# Redesigning a nanobody against bL21c, one replacement at a time

The target is the large ribosomal subunit protein bL21c from Pavlovaceae.

Target sequence: MNYAIVEACGKQYWFEPGFFYEVDRLVGTEPGDKISFNKILLVREGETSKLGKPCLKDITVNATVMRHSLDKKVVVFKMRPKKRSRFKTGFRRKITRIHIDSIT

Starting nanobody, numbered straight along the chain: QVQLQESGGGLVQPGGSLRLSCAASGSFSSDYYFGWYRQAPGKQREQVATIDDDGYIFYADSVKGRFTISRDNAKNTVYLQMNSLKPEDTAVYYCNAYLPGRFRRRDASWGQGTQVTVSS

The two are predicted to dock like this:
């Protein structure tokens, strides 16, 4: 199994080539854009691993922006006795769906 | 757990066509992403095509213009139409389903695979 642990926007992601992932919105990108992640913390190739100190400088994770969207709503129910409105309070995170093209 | 069963593989001459099907059953959701992956003897499994829950598609460069992935949510089935087949397309083809997690893939399931052989 080949994968990389990548730091982006203060979060760590486990990216495997050939799969879609959802990340926090990548501002300034459009569908079709090619992007690269350069903060690579760890790379696994088969049974061998390389750990960054703190990052691996020779490794890049390449991805393609697929689209921007909102995550599923997080429904917050109030403990108050009803009332009137069955309206639920929700918010949805801004996300970007990407395809991981390669780890080079 | 979603369960996947591939079908439609076989022996075909170069330039021929095959259509693979992947039937999903069990705990299925229209939120699943599906993909076709293949593995030739002595090689790592590689992506062929992936389709997300909204129908957005990614193709490996080696199959663009020749293969078409599609999904039919009403039948819980994913298809791979393979045209202009080449000997290099010979492999076991696997269907995969997963949910995109916040940090990694979730609920990943793989089919048993179906053999595609392209030979003169």
């Amino acid at each position: 199994m080949n994968y990389a642990i990548v730091e982006a926007c203060g979060k760590q992601y486990w990216f495997e080539p050939g799969f879609f992932y959802e990340v926090d919105r990548l501002v300034g990108t459009e569908p079709g854009d090619k992007i690269s992640f350069n903060k690579i913390l760890l790379v696994r190739e088969g049974e061998t691993s390389k750990l960054g100190k703190p990052c691996l400088k020779d490794i890049t994770v390449n991805a393609t922006v697929m689209r921007h969207s909102l995550d599923k709503k997080v429904v917050v129910f109030k403990m108050r006795p009803k009332k009137r409105s069955r309206f639920k309070t929700g918010f949805r995170r801004k996300i970007t769906r990407i395809h991981i093209d390669s780890i080079t | 757990q979603v369960q996947l069963q591939e079908s439609g593989g076989g022996l075909v001459q170069p330039g021929g066509s095959l259509r693979l099907s992947c039937a999903a059953s069990g705990s299925f959701s229209s939120d699943y992403y599906f993909g076709w992956y293949r593995q030739a003897p002595g090689k790592q499994r590689e992506q062929v095509a992936t389709i997300d829950d909204d129908g957005y598609i990614f193709y490996a460069d080696s199959v663009k213009g020749r293969f078409t992935i599609s999904r039919d949510n009403a039948k819980n089935t994913v298809y791979l139409q393979m045209n202009s087949l080449k000997p290099e397309d010979t492999a076991v083809y696997y269907c995969n389903a997963y949910l995109p997690g916040r940090f990694r893939r979730r609920d990943a399931s793989w089919g048993q695979g179906t053999q595609v052989t392209v030979s003169s």

Every structure and every ranking below was computed; nothing here was measured at the bench.

## Round 1: Y56W

Y56 sits in CDR2, where its ring lay against the target's R67. The replacement exchanged one aromatic side chain for a larger one.

The two designs ranked about the same, so the starting design remained the reference. W56 kept the contact with R67 and added one with the target's M66, while F103 in CDR3 lost its contact with K11. The extra ring surface probably brought little because the smaller tyrosine already covered R67.

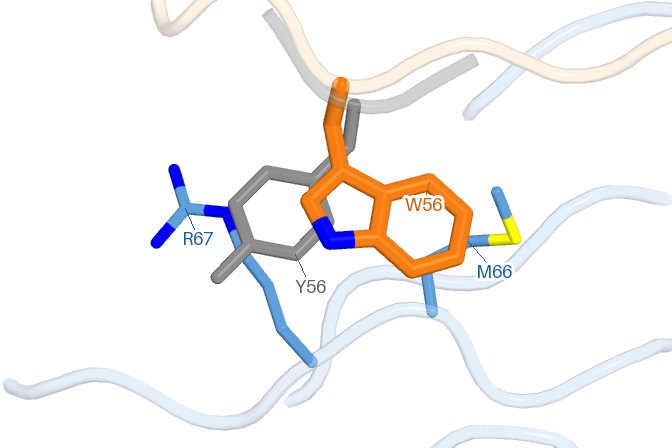
Y56W beside the target's M66 and R67, with the old side chain in gray, the new one in orange and the target's residues in blue. Only one of the repeated predictions is pictured each time, with dashes for its possible hydrogen bonds; a bond that most other predictions lack is treated as absent in the text.

## Round 2: Y33S and D53E

Two replacements came together. In CDR1, Y33 packed against the target's F20 and R97 and hydrogen-bonded to E22 and R97. In CDR2, D53 formed a salt bridge with R97.

The pair ranked better than the reference, and both replacements were carried forward. S33 retained only slight contact with F20 and R97. E53 formed salt bridges with both R67 and R97, although it also came near the target's E22, a like charge. P100 in CDR3 shifted its contacts from E22 to F20 and R97. The longer acid's second salt bridge may have helped, but the two changes were never separated, so neither can take the credit.

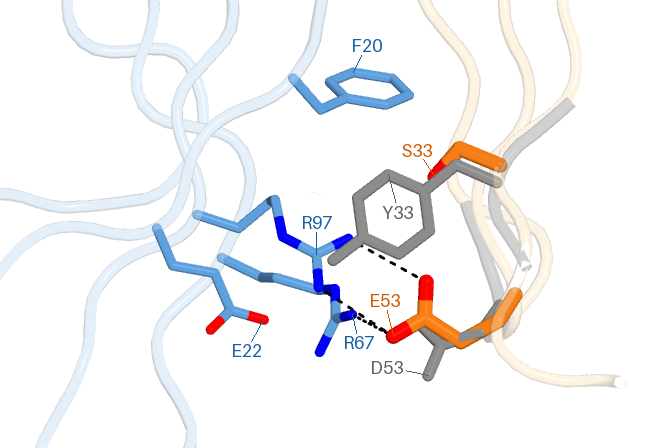
Y33S and D53E near the target's F20, E22, R67 and R97.

## Round 3: R102Y

In the new reference, R102 in CDR3 had a salt bridge with the target's D24 and packed against R93. It also sat close to two like charges, K11 and R93. The replacement put a neutral aromatic residue there.

Predicted binding showed no clear change, and R102 stayed. Y102 lay against E22, V23, R93 and I95 and hydrogen-bonded to R93. These new contacts may have roughly offset the lost salt bridge with D24.

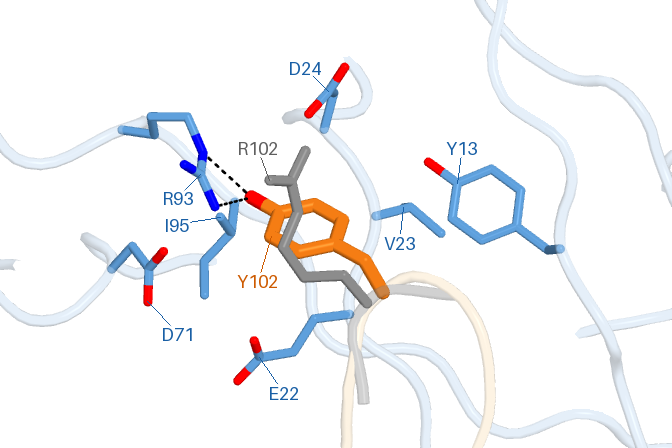
R102Y among target residues that include E22, V23, D24, R93 and I95.

## Round 4: Y98D

Y98 in CDR3 packed against the target's F19 and F20, and its side chain hydrogen-bonded to the backbone of F20. Aspartate is smaller and carries a negative charge.

This version ranked worse, leaving the reference unchanged. D98 had only marginal contact with F19, and the hydrogen bond to F20 was gone. Nearby, Q47 lost its hydrogen bond to the backbone of G18, and F58 lost its contact with F20. A small charged side chain is probably a poor substitute for an aromatic one beside two phenylalanines.

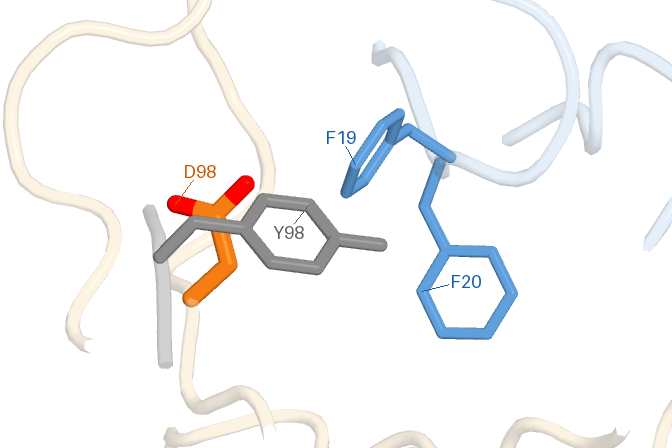
Y98D next to the target's F19 and F20.

## Round 5: P100I

P100, also in CDR3, touched the target's F20 and R97. Isoleucine kept the position hydrophobic with a larger, branched side chain.

Predicted binding was stronger, and I100 became part of the reference. It held on to F20 and R97 and reached Y21 and E22 as well. Not every change was a gain: E53 lost its salt bridge with R67, and Y98 lost its contact with F20. The likeliest reason for the improvement is the larger hydrophobic surface at position 100.

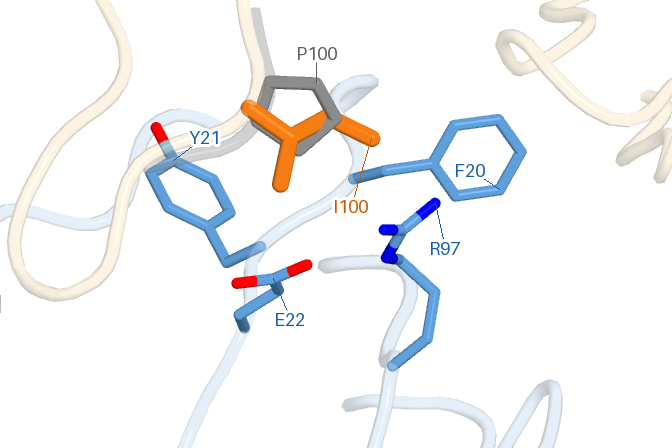
P100I against the target's F20, Y21, E22 and R97.

## Round 6: Y98R and G101H

Position 98 changed again, this time alongside a neighbor in CDR3. Y98 packed against F19 and hydrogen-bonded to the backbone of F20. G101 shared a backbone-to-backbone hydrogen bond with the target's E22.

The double replacement ranked far worse, and neither change was kept. R98 still lay against F19 and hydrogen-bonded to Y21, but the bond to F20 was lost. H101 packed against E22 without the former backbone bond. Q47 and T50 also lost their hydrogen bonds to the backbone of G18. The loss of several polar contacts at once may explain the large drop, though it can't be assigned to either replacement.

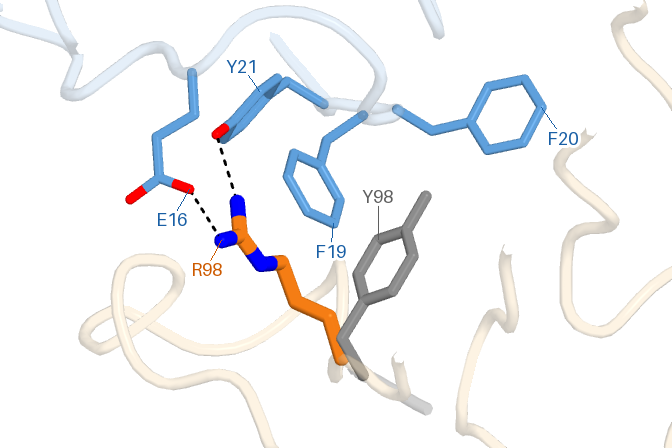
Y98R near the target's E16, F19, F20 and Y21.

## Round 7: F103L

F103 in CDR3 packed against the target's K11 and Y13, while its backbone hydrogen-bonded with that of W14. Leucine is also hydrophobic, but smaller and not aromatic.

The leucine version ranked better and became the new reference. L103 kept all of those contacts. Elsewhere, Y37 lost its packing on G18, T50 its hydrogen bond to the backbone of G18, and G101 its backbone bond with E22. The contacts therefore don't explain the gain.

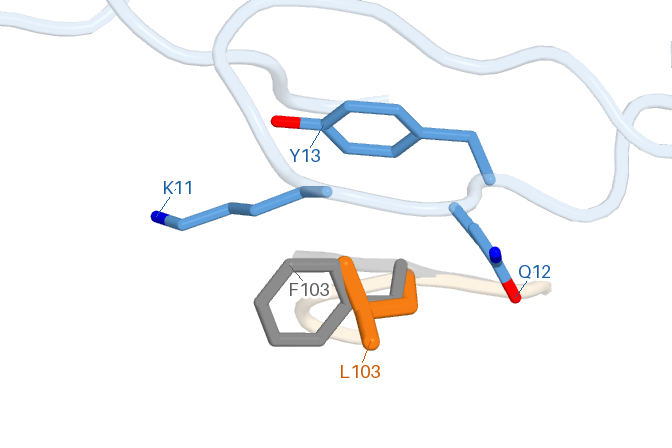
F103L beside the target's K11, Q12 and Y13.

## Round 8: R104L

R104, the next residue in CDR3, lay against the target's W14. Leucine removed its positive charge and shortened the side chain.

Predicted binding was weaker, so R104 was retained. L104 made only faint contact with W14 and Y21. The shorter side chain probably could not replace arginine's cover over the tryptophan.

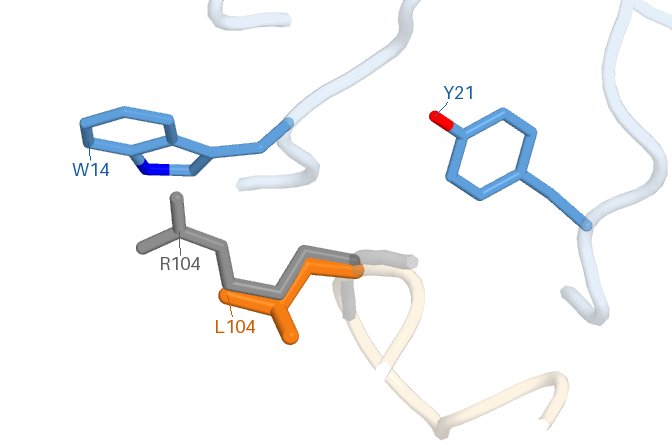
R104L near the target's W14 and Y21.

## Round 9: D54W

D54 in CDR2 formed a salt bridge with the target's R67. Tryptophan offered a large aromatic surface in place of the negative charge.

The tryptophan version ranked worse, and D54 stayed in the reference. W54 did pack against R67, but the salt bridge had gone. Contact alone seems not to have made up for the lost pairing of opposite charges.

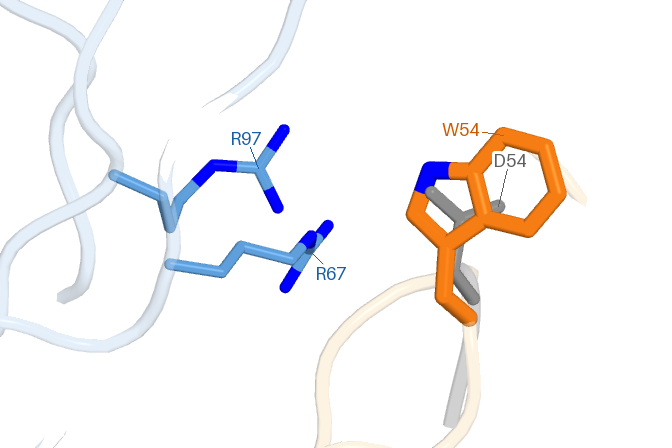
D54W facing the target's R67 and R97.

## Round 10: Y56F

Y56 still packed against R67. Phenylalanine kept the ring and removed only the hydroxyl group.

There was no clear difference in rank, and the reference kept its tyrosine. F56 lay against R67 just as Y56 had, and Q44 in the framework gained a hydrogen bond to the target's N2. The hydroxyl is probably not important here, since the ring kept its contact without it.

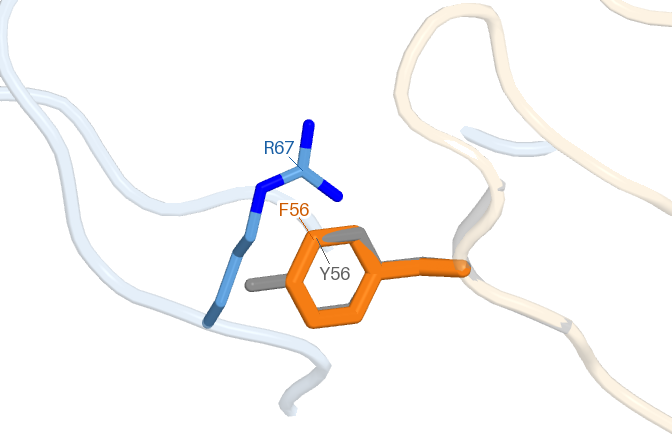
Y56F against the target's R67.

## Round 11: L99R

L99 belongs to CDR3 but had no steady contact with the target. The replacement exchanged a hydrophobic side chain for a long, positively charged one.

Predicted binding was stronger, and R99 was carried forward. It had no steady target contact either. The one recorded gain was elsewhere, where Y37 packed against G18 again. That is too little to explain the result.

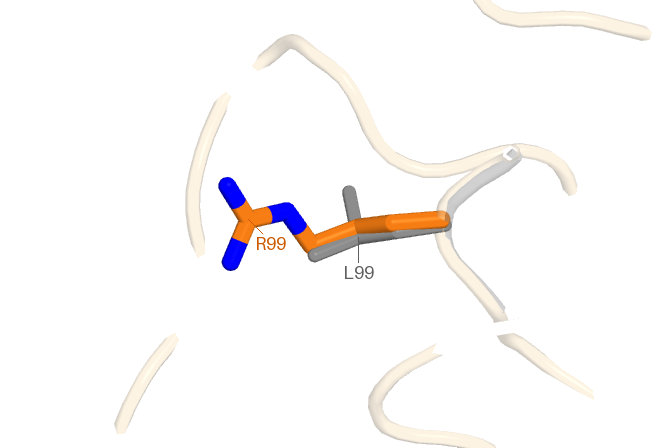
L99R, with no target residue close enough to be drawn.

## Round 12: Y98S and I100L

Two CDR3 positions changed together. Y98 packed against F19 and hydrogen-bonded to the backbone of F20, while I100 touched F20, Y21, E22 and R97.

This pair ranked far worse, and both original residues stayed. S98 scarcely met F19 and lost the bond to F20. L100 kept Y21 and E22 but lost F20 and R97. R105 also exchanged its salt bridge with the target's E16 for a hydrogen bond to the backbone of F20. The combined loss of contact around F19 and F20 is a plausible cause, but the share due to each replacement is unknown.

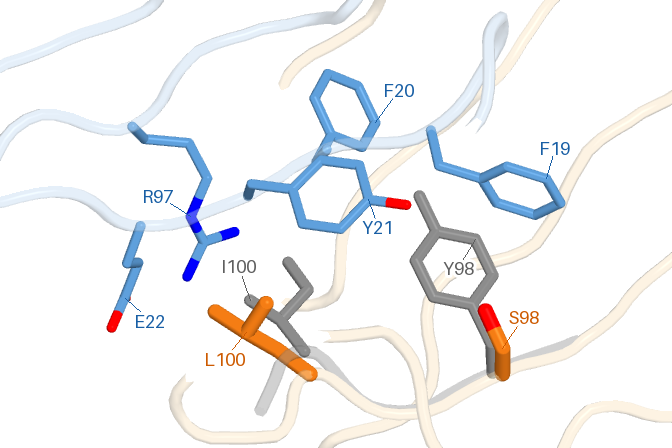
Y98S and I100L near the target's F19, F20, Y21, E22 and R97.

## Round 13: G101R and L103F

G101 had only slight contact with the target's E22. L103 packed against K11 and Y13 and shared a backbone hydrogen bond with W14. Here, arginine entered at 101 as phenylalanine returned at 103.

The double replacement ranked worse, so the reference kept G101 and L103. R101 made no steady target contact. F103 still packed against Y13 but lost both K11 and the backbone bond with W14. Those losses fit the weaker prediction, although either replacement could have caused them.

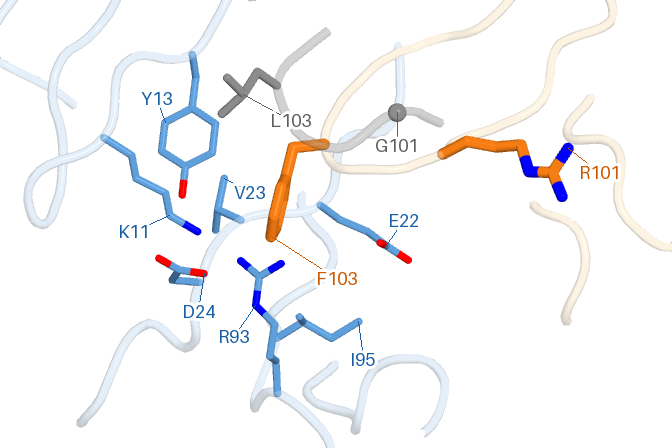
G101R and L103F among target residues that include K11, Y13, E22 and D24.

## Round 14: L103G

With L103 still packed against K11 and Y13, glycine removed its side chain altogether.

This design ranked worse, and leucine remained. G103 preserved the backbone hydrogen bond with W14 but lost the packing on K11 and Y13. R102 regained a salt bridge with D24 while also moving close to K11, a like charge. The likely problem was the missing hydrophobic side chain, since the backbone bond survived.

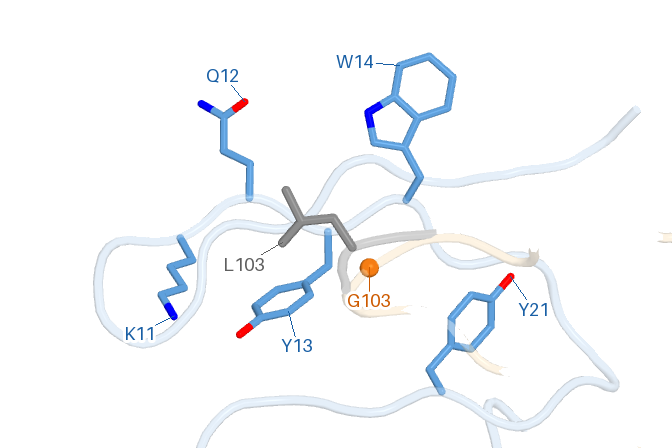
L103G beside the target's K11, Q12, Y13, W14 and Y21.

## Round 15: D54Y

D54 still had its salt bridge with R67. Tyrosine brought a neutral aromatic ring to the position.

Predicted binding was weaker, and the aspartate was kept. Y54 made only slight contact with R67 and R97. As with tryptophan at this position, the loss of the negative charge beside R67 is the likely reason.

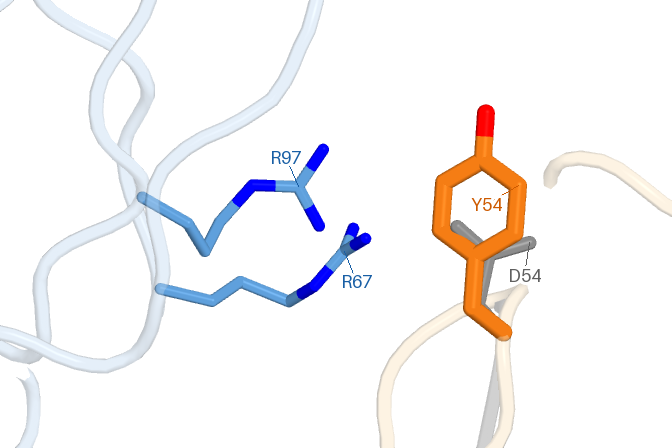
D54Y near the target's R67 and R97.

## Round 16: I100F and R102I

I100 packed against F20, Y21, E22 and R97. R102 was close to the like charge of R93. Phenylalanine and isoleucine replaced them together.

The pair ranked far worse, and neither was adopted. F100 touched the same four target residues as I100, while I102 had no steady contact. E53 also came close to E22, a like charge. These modest shifts don't account for so large a drop, and the pairing hides which replacement mattered more.

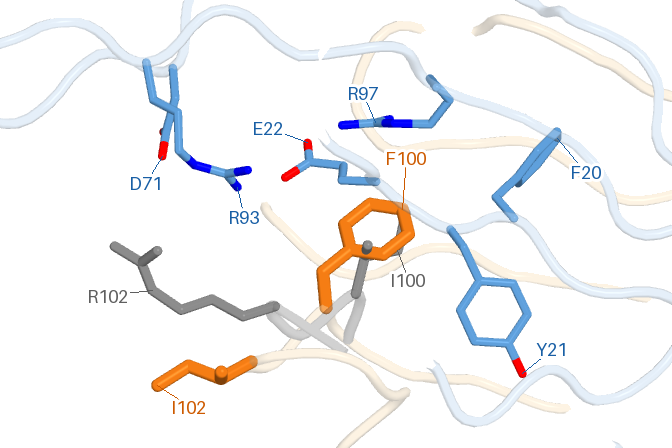
I100F and R102I near the target's F20, Y21, E22, D71, R93 and R97.

## Round 17: Y98W

Y98 continued to pack against F19 and hydrogen-bond to the backbone of F20. Tryptophan retained aromatic character in a larger side chain.

The tryptophan version ranked worse, so Y98 stayed. W98 packed against both F19 and F20 but lacked the hydrogen bond, and F58 lost its contacts with T64 and M66. Aromatic packing alone was probably not enough without tyrosine's polar contact.

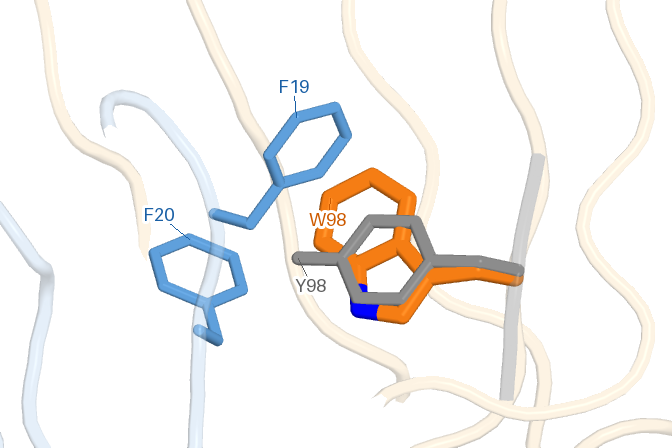
Y98W beside the target's F19 and F20.

## Round 18: L103F

Phenylalanine returned to position 103, this time alone. L103 packed against K11 and Y13 and shared the backbone hydrogen bond with W14.

This design ranked far worse, and L103 was retained. F103 recovered all the same contacts, while R102 moved close to K11 and packed against R93. The added like-charge proximity may have contributed, but the contacts give no full explanation.

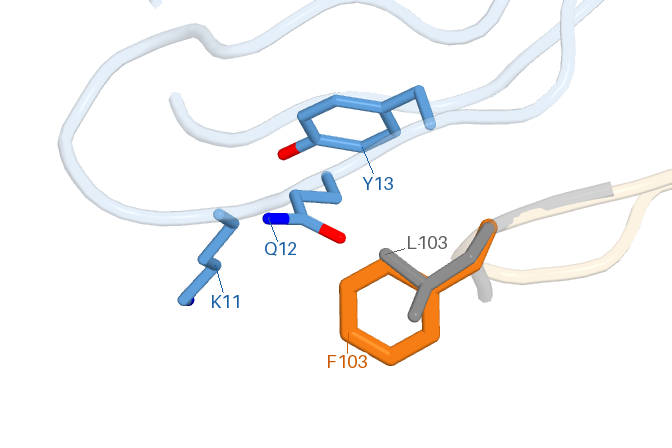
L103F near the target's K11, Q12 and Y13.

## The final design

The best design was the reference set in round 11. It carried Y33S, D53E, P100I, F103L and L99R, and ranked far better than the starting nanobody. Its interface was predicted with confidence.

Final nanobody: QVQLQESGGGLVQPGGSLRLSCAASGSFSSDYSFGWYRQAPGKQREQVATIDEDGYIFYADSVKGRFTISRDNAKNTVYLQMNSLKPEDTAVYYCNAYRIGRLRRRDASWGQGTQVTVSS

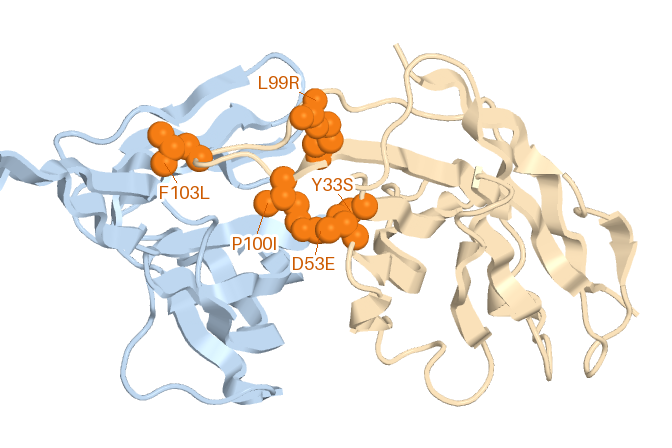
The whole final complex, with the target in pale blue, the binder in pale orange and the side chains that differ from the start as orange spheres.

## What this target wants from a binder

The predictions favor negative charge in CDR2 facing the target's R67 and R97. At position 54, aspartate ranked above both aromatic replacements. Glutamate at 53 came with an improvement, but only alongside Y33S. D52 bridges both arginines in the final model, though it was never varied. Position 56 needs less precision: tyrosine, phenylalanine and tryptophan ranked about equally while covering R67.

Around F19 and F20, the predictions favor tyrosine at position 98, which combines aromatic packing with a hydrogen bond. Tryptophan and aspartate each ranked worse alone; arginine and serine appeared only in pairs that ranked far worse. At 100, isoleucine improved on proline. Leucine and phenylalanine fared badly there, but always with a second change.

Position 103 favors a medium-sized hydrophobic side chain, with leucine ahead of both glycine and phenylalanine. Arginine at 104 is favored over leucine for covering W14. Position 102 tolerated tyrosine, while isoleucine there was tested only in a pair. Arginine at 99 helped without touching the target, so that lesson is best held loosely.

The main things to avoid are giving up the acid at 54, losing tyrosine's paired contacts at 98, and assuming that more aromatic bulk means stronger predicted binding.